# Editing a nanobody against a phage gp6-like head-tail connector protein

The starting design is a nanobody that lies across a largely helical face of its target, a phage gp6-like head-tail connector protein from a Chloroflexota bacterium. No design was made or assayed, so all structures and outcomes here are computed.

Target sequence: MPEFTLRENADRYLLEEITLKQLMAHVDEDIIEDFRYGERDIEESKLASALLCFFIEGTHVKEIHGHFDEETFRQEIAAHLYMKQLNGAKAATAAS

Starting nanobody: EVQLVESGGGTVQPGGSLRLSCEVSGTLSVLSVLGWDRQAPGKQRELVATIINNGYTHYADSVKGRFAISRDKDKNTVYLEMNNLKPEDTAVYYCDVYDVNLGELSVDHSWGQGTQVTVSS

Folding the sequences together gives this model.
Amino acid sequence: MPEFTLRENADRYLLEEITLKQLMAHVDEDIIEDFRYGERDIEESKLASALLCFFIEGTHVKEIHGHFDEETFRQEIAAHLYMKQLNGAKAATAAS
Amino acid sequence: EVQLVESGGGTVQPGGSLRLSCEVSGTLSVLSVLGWDRQAPGKQRELVATIINNGYTHYADSVKGRFAISRDKDKNTVYLEMNNLKPEDTAVYYCDVYDVNLGELSVDHSWGQGTQVTVSS
């Protein structure tokens, strides 16, 4: 059993408790384990996939500006984790 | 070595639709990500959509709700369905393979030759 879930490690990264490299090592592990053993946790697998996509977006900016755009990467993570939750709550309220 | 062949570009009116195809040959890793980029005249290349081996998709904000990326693993082909096309979608569209090394925090690209999409009245 891993010490922290990927969700918890994403929060730790936003709190600057772990580095980008440490976060992406956890993403790497999750993707490889899903490939080897099948998707083990749908929400964790979705998060790993999102983080990989945000990382790829950051490297696109690197070709223009000469370094990885970590500020935007952090903003994308925070939006994914917290703005989606807020939007979901608004949609549910409107439907009732 | 990965080779990419795009097709399906053309000229359409605003509100029209196109479907781009990309045939991928060669060996892909589990961390390879497939996608579409575009470059309009005088603008920088931008990421449009990506799809991961497990089917997860991601889109640029400018195309969300209008474009859909998909993959046929049997044919090793990636598609981009483009709906409600707008003049600002005019660009050369490139199929892209992102070869990701998370241990090195690096991404290498393989691009095709591109296919022109023109949206004009």
């Amino acid at each position: 059993m891993p010490e922290f879930t990927l969700r918890e490690n994403a929060d730790r990264y936003l709190l600057e408790e772990i580095t980008l490299k440490q976060l992406m090592a956890h993403v790497d592990e999750d993707i490889i384990e899903d490939f080897r053993y099948g998707e083990r946790d749908i929400e964790e697998s979705k998060l790993a996939s999102a983080l990989l996509c945000f990382f790829i977006e950051g490297t696109h900016v690197k070709e223009i500006h000469g370094h990885f755009d970590e500020e935007t990467f952090r903003q994308e993570i925070a939006a994914h984790l917290y703005m989606k939750q807020l939007n979901g709550a608004k949609a549910a309220t409107a439907a009732s | 070595e990965v080779q990419l062949v795009e097709s399906g570009g053309g000229t359409v009116q605003p509100g029209g639709s196109l479907r781009l195809s990309c045939e991928v040959s060669g060996t892909l890793s589990v961390l390879s990500v497939l996608g579409w980029d575009r470059q309009a005249p005088g603008k920088q290349r931008e990421l449009v959509a990506t799809i991961i081996n497990n089917g997860y998709t991601h889109y640029a904000d400018s195309v969300k709700g209008r474009f859909a990326i998909s993959r046929d693993k049997d044919k090793n082909t990636v598609y981009l369905e483009m709906n409600n096309l707008k003049p600002e979608d005019t660009a050369v569209y490139y199929c892209d393979v992102y070869d990701v090394n998370l241990g090195e925090l690096s991404v290498d690209h393989s691009w095709g030759q591109g296919t022109q999409v023109t949206v004009s009245s």

Residues are numbered sequentially along each chain, not by an antibody scheme. The binder's CDR1 touches the target's I31, F35, L52 and I56, while CDR2 follows the helix bearing S49, C53 and E57. CDR3 covers a mostly hydrophobic patch around the target's M24 and F55, and the framework reaches its H60 and I64. Each round applies two edits to the running best, initially this design.

1. H58V+V100W replaces a histidine that packs on the target's C53 and F54 and hydrogen-bonds to E57, and a valine against its L52 and I56. The pair is predicted to destabilize the complex. V58 retains only C53, while W100 meets F55 and two other binder valines lose contacts. The missing hydrogen bond and the tryptophan's bulk could both contribute.

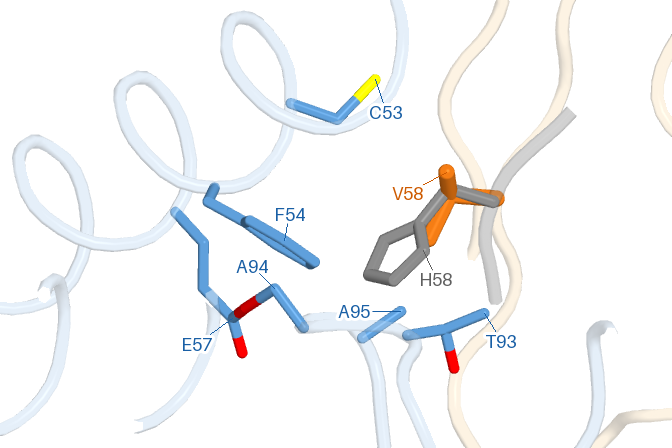
H58V near target C53, F54 and E57, with the old side chain gray, the new one orange and target residues blue. The close-ups each come from a single predicted structure, whose polar contacts are dashed; the text goes by what most predictions agree on, which may be fewer bonds.

2. In V30A+Y56L, the valine rests on the target's F35 and the tyrosine on its S49, A50 and C53. A weaker binder is expected. A30 lies by the target's E29 and E33, L56 reaches only K46 and S49, and the binder's H58 loses its hydrogen bond. Both replacements probably cover less nonpolar surface.

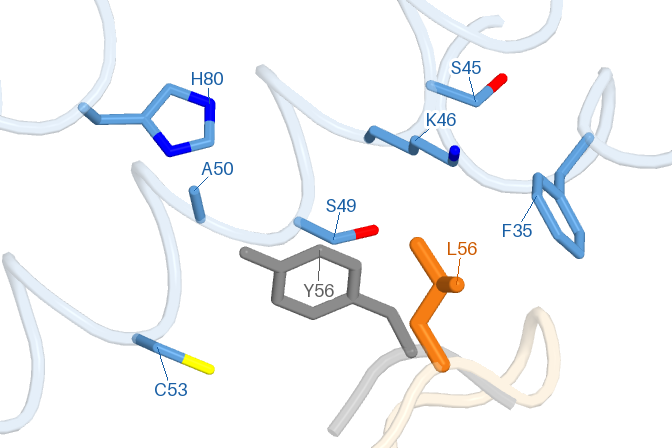
Y56L with target K46, S49, A50 and C53.

3. I52A+N101D shortens an isoleucine touching the target's S49, L52 and C53, and changes an asparagine with no steady contact. These edits are predicted to stabilize the complex and are carried forward. A52 keeps only S49, D101 has no steady partner, and the binder's V30 trades F35 for the target's E29, I32 and E33. Relief of crowding is conceivable, but the contacts offer no clear explanation.

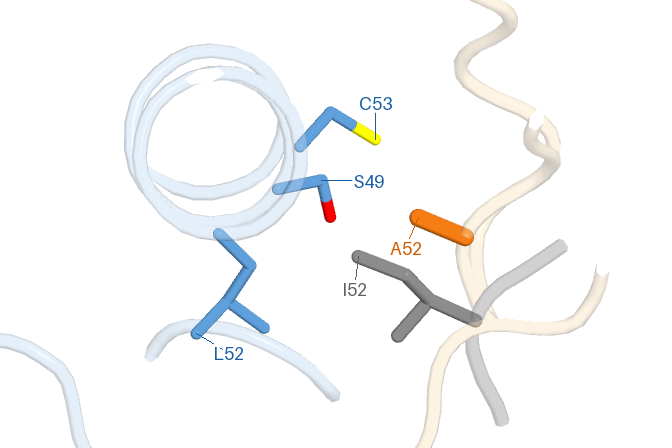
I52A beside target S49, L52 and C53.

4. V33H+V107R alters two valines, the first on the target's L52 and I56, the second on its F55, I56 and T59. The variant is expected to be a much weaker binder, and no reliable pose emerges. Larger, polar side chains are plausibly hard to accommodate on this hydrophobic surface.

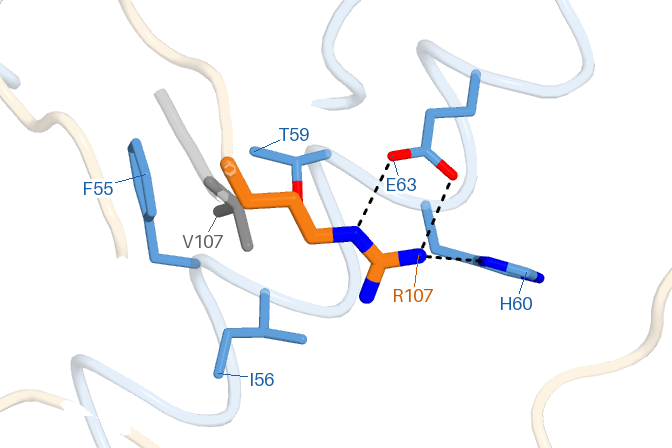
V107R with target F55, I56 and T59.

5. V33N+Y56P changes the same V33, along with the tyrosine that now touches the target's H80 as well as S49, A50 and C53. Strong destabilization of the complex is predicted. The pose shifts, with N33 keeping only the target's L52 and P56 grazing S45 and S49. Asparagine is a poor partner for aliphatic side chains, and proline likely lacks the tyrosine's reach.

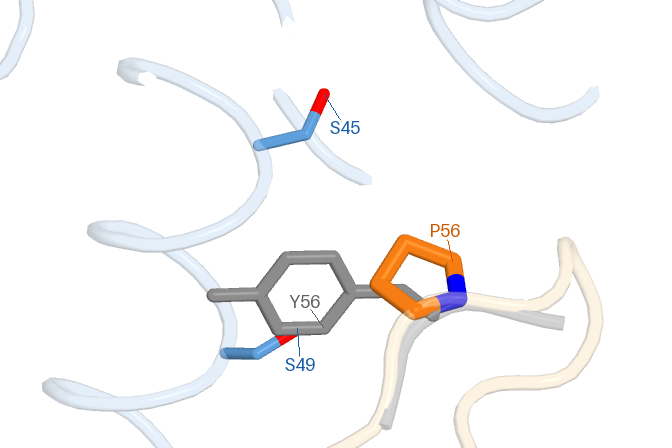
Y56P near target S45 and S49, with the old binder laid onto the new pose.

6. L31P+V33K replaces a leucine now against the target's D28 and E29, and the valine on its L52 and I56. This design is expected to bind far more weakly. The nanobody shifts, P31 only brushes the target's D28 and I31, and K33 keeps L52 alone. Proline may distort CDR1, while lysine brings charge to a nonpolar site.

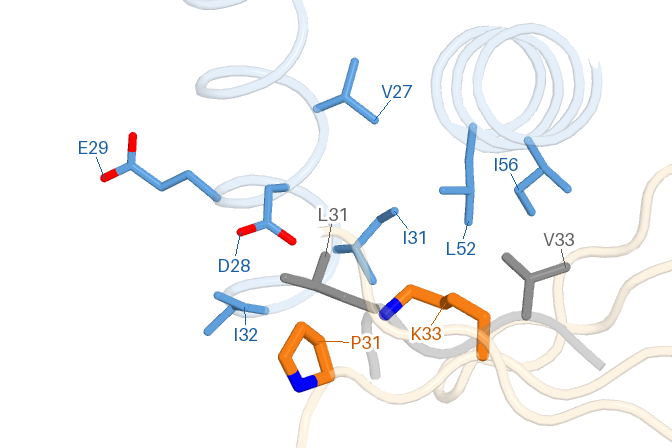
L31P+V33K with target D28, I31, L52 and I56.

7. Y56R+S106F exchanges the tyrosine spanning the target's S49, A50, C53 and H80, and a serine that skims its F55. Together they are predicted to destabilize the complex severely. No dependable pose is found, so any reason is tentative: arginine may not replace the ring's packing, or phenylalanine may crowd CDR3.

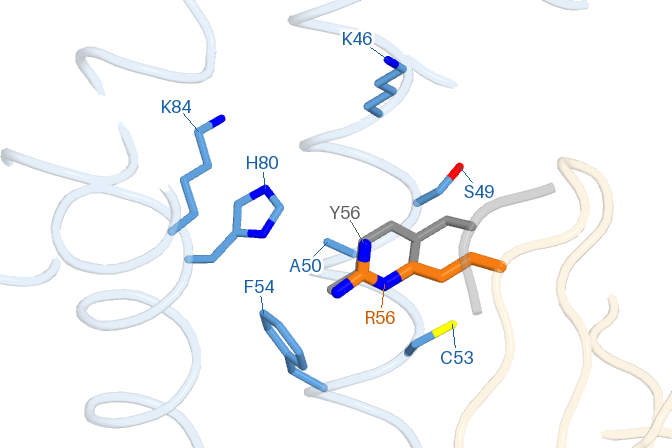
Y56R with target S49, A50, C53 and H80.

8. V30P+L31T edits adjacent CDR1 residues, the valine on the target's E29, I32 and E33 and the leucine on its D28 and E29. The result is expected to be a stronger binder and becomes the running best. P30 packs on the target's I32 and F35, T31 on its I31, and the binder's L102 regains D28. Moving from acidic to hydrophobic partners seems to suit the loop, despite a lost hydrogen bond from the binder's N54 to S45.

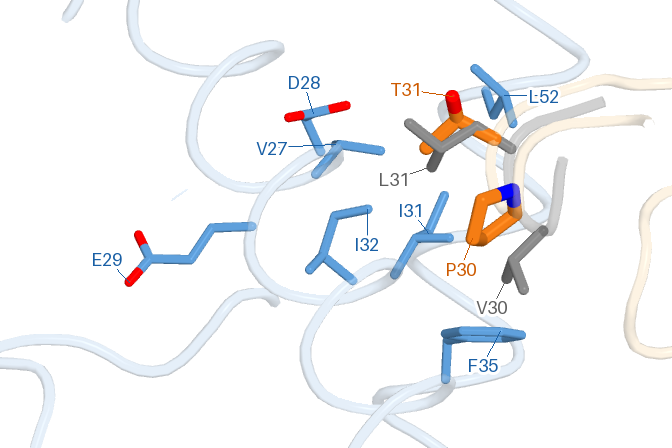
V30P+L31T with target E29, I31, I32 and F35.

9. N54Y+L105I replaces an asparagine modelled here with hydrogen bonds to the target's E39, S49 and S45 backbone, and a leucine on its L20, K21 and F55. Predicted stability is essentially unchanged, and the running best stays. Y54 hydrogen-bonds to the target's R40 and packs on I42 and S45, while I105 adds F68 and a backbone hydrogen bond to K62. These gains may simply offset the lost asparagine bonds.

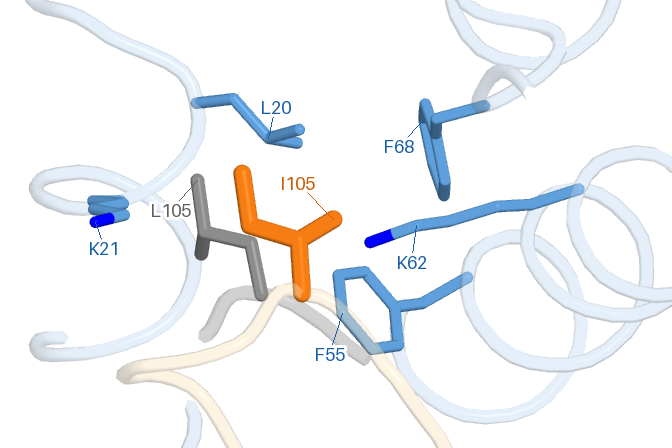
L105I among target L20, K21, F55, K62 and F68.

10. Y56P+G103L changes the tyrosine on the target's S49, A50, C53 and H80, and a glycine at the edge of its K21. The pair is predicted to destabilize the complex. L103 finds the target's A25 and D28, but P56 touches just K46 and S49. The added CDR3 packing apparently cannot repay the missing ring, though losing glycine's flexibility may also cost something.

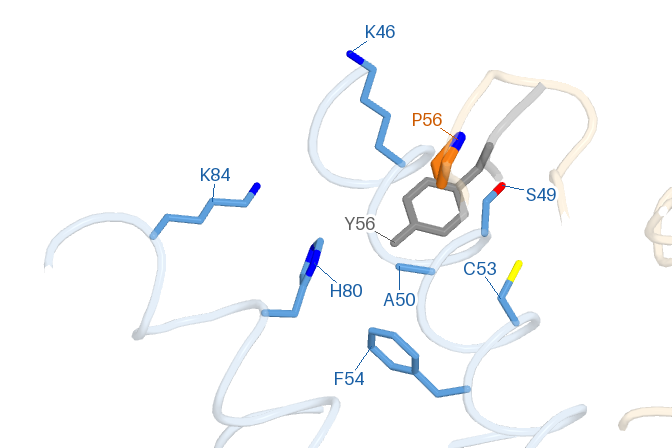
Y56P with target K46, S49, A50, C53 and H80.

11. P30A+H58Y substitutes the proline on the target's I32 and F35, and the histidine engaging its C53, F54 and E57. The expectation is a weaker binder. Y58 keeps its neighbors but hydrogen-bonds to the target's E76 instead of E57. A30 sits by E29 and E33, as in round 2, suggesting that alanine cannot hold the hydrophobic patch.

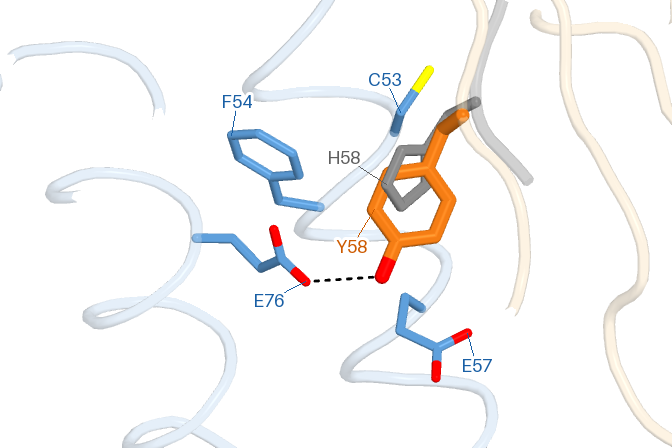
H58Y with target C53, F54, E57 and E76.

12. V33L+L105Y enlarges the valine on the target's L52 and I56 and the leucine on its L20, K21 and F55. The complex is predicted to be destabilized. L33 adds the target's C53, and the binder's R45 forms a salt bridge with E63, but Y105 loses F55 and P30 loses I32. The extra bulk may displace neighboring contacts even where the chemistry stays hydrophobic.

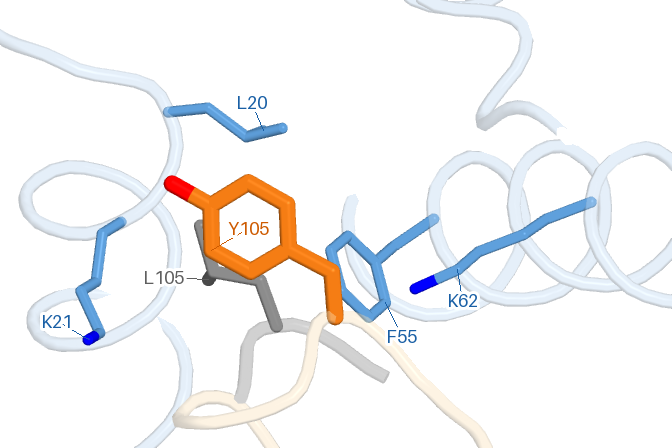
L105Y with target L20, K21, F55 and K62.

13. V100P+E104D changes a valine now on the target's L52, F55 and I56, and a glutamate lacking a steady partner. This variant is expected to be a stronger binder, and both edits are kept. P100 only grazes the target's L52 and D104 has no steady contact, yet the binder's L102 gains L52 and F55, and L105 gains M24. The benefit is probably indirect, perhaps a loop shape that seats both leucines better.

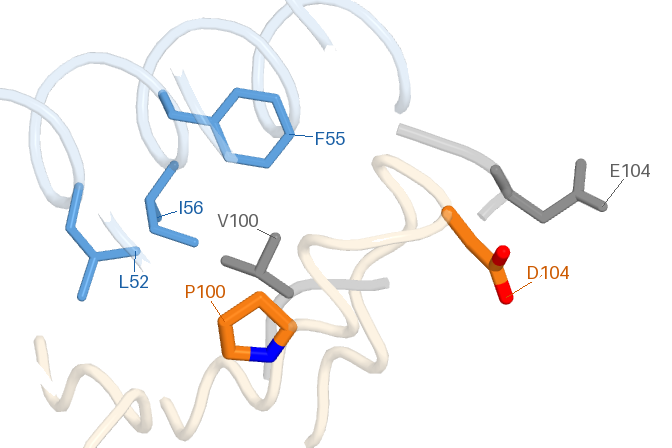
V100P+E104D near target L52, F55 and I56.

14. A52M+Y56E replaces an alanine lightly touching the target's S49 and C53, and the tyrosine that also covers its A50 and H80. The edits are predicted to destabilize the complex greatly. M52 packs on the target's S49, L52 and C53, E56 keeps only S49, and the binder's H58 loses a hydrogen bond it had formed to E76. Methionine may restore crowding, while glutamate likely covers the helix poorly.

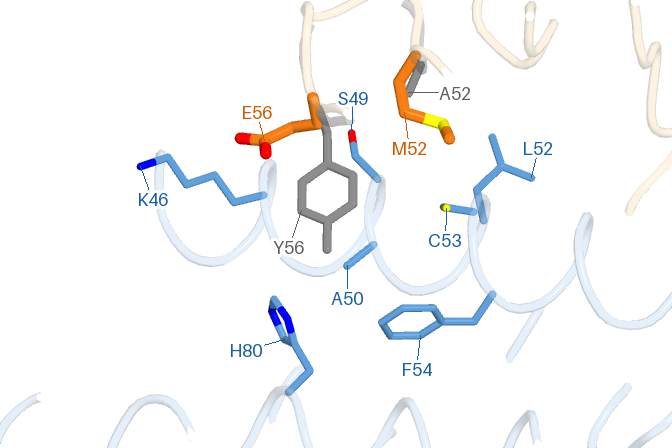
A52M+Y56E with target S49, A50, L52, C53 and H80.

15. N54Q+Y56H lengthens the asparagine bonded to the target's E39, S45 and S49, and shrinks the ring on its S49, A50, C53 and H80. A far weaker binder is expected. Q54 bonds only to S49, H56 retains S49 and C53, and the binder's H58 loses C53 and its E76 bond. Even these conservative changes seem to miss the geometry the helix requires.

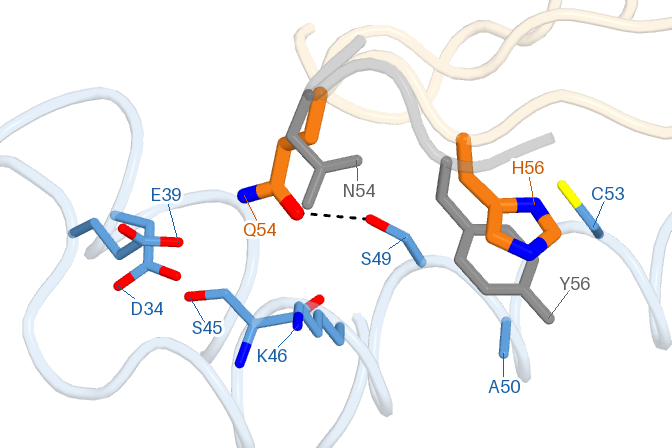
N54Q+Y56H with target E39, S45, S49, A50 and C53.

16. Y56K+G103D puts charges in place of that same tyrosine and the glycine bordering the target's K21. The prediction is a heavily destabilized complex. The pose moves, K56 touches only the target's S49, and D103 merely brushes K21. Both CDR3 leucines also lose a contact, so losing the ring may unsettle the wider interface.

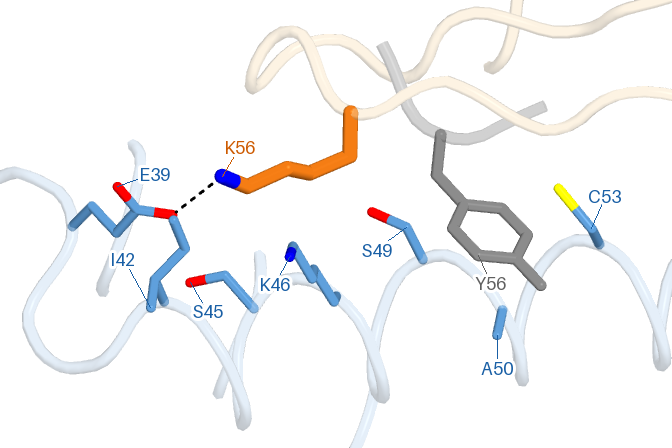
Y56K with target S49, A50 and C53.

17. Y98D+L105I alters a tyrosine on the target's I56 and the leucine on its L20, K21, M24 and F55. The design is expected to be a weaker binder. D98 still touches I56, while I105 trades M24 for F68 and a backbone hydrogen bond to K62. Since L105I was part of a neutral pair in round 9, charge against the target's I56 is the likelier cost, though neither edit is isolated.

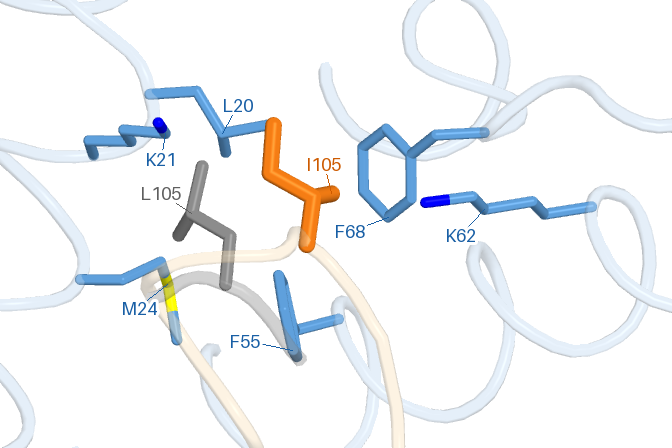
L105I with target L20, K21, M24, F55, K62 and F68.

18. T31D+L102T replaces the threonine on the target's I31 and the leucine spanning its M24, D28, L52 and F55. These edits are predicted to destabilize the complex. D31 keeps I31 but lies near the target's like-charged D28, and T102 retains only M24. Repulsion and lost hydrophobic packing are both plausible causes.

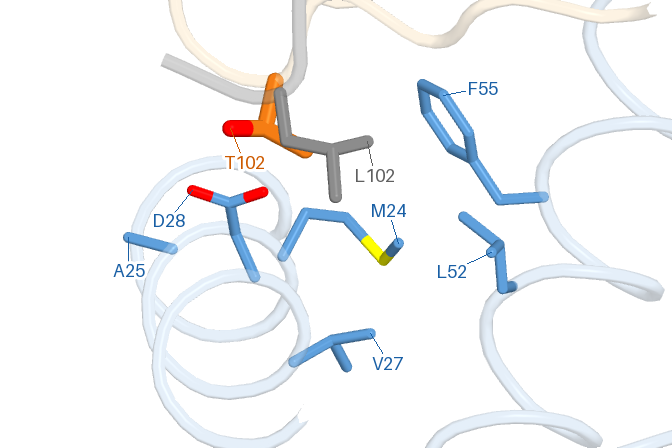
L102T with target M24, D28, L52 and F55.

The best design overall comes from round 13 and carries V30P+L31T+I52A+V100P+N101D+E104D. It is expected to be a much stronger binder than the start, and its interface is predicted with confidence.

Final nanobody: EVQLVESGGGTVQPGGSLRLSCEVSGTLSPTSVLGWDRQAPGKQRELVATIANNGYTHYADSVKGRFAISRDKDKNTVYLEMNNLKPEDTAVYYCDVYDPDLGDLSVDHSWGQGTQVTVSS

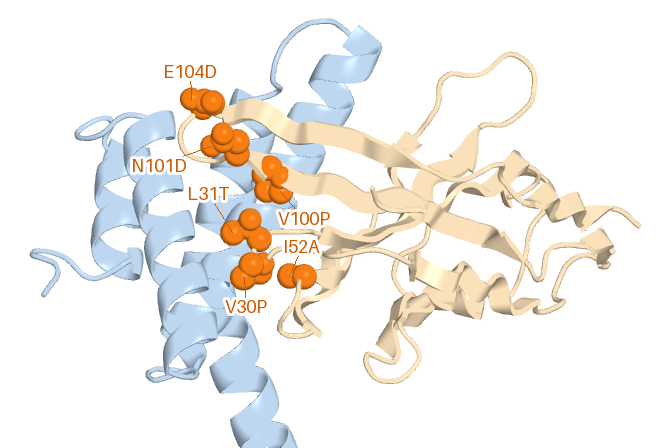
The final complex, with the target pale blue, the binder pale orange and side chains that differ from the start as orange spheres.

Because edits came in pairs, individual preferences remain inferences. The predictions favor aliphatic coverage of the target's hydrophobic face: binder V33 on L52 and I56, V107 on I56 and T59, and leucines at 102 and 105 around M24 and F55. Binder Y98 adds packing on I56. In CDR1 they favor proline at 30 against the target's I32 and F35, and threonine at 31 against its I31. Proline at 100 accompanies better seating of CDR3.

Along the target helix from S45 to E57, the predictions favor a small residue at binder position 52, hydrogen bonding from N54 and H58, and above all tyrosine at 56, whose every replacement came in a pair predicted to bind more weakly. They disfavor larger or polar residues at binder position 33, charge beside the target's I56, an acid near its D28, and added contacts that come at the expense of existing hydrophobic packing.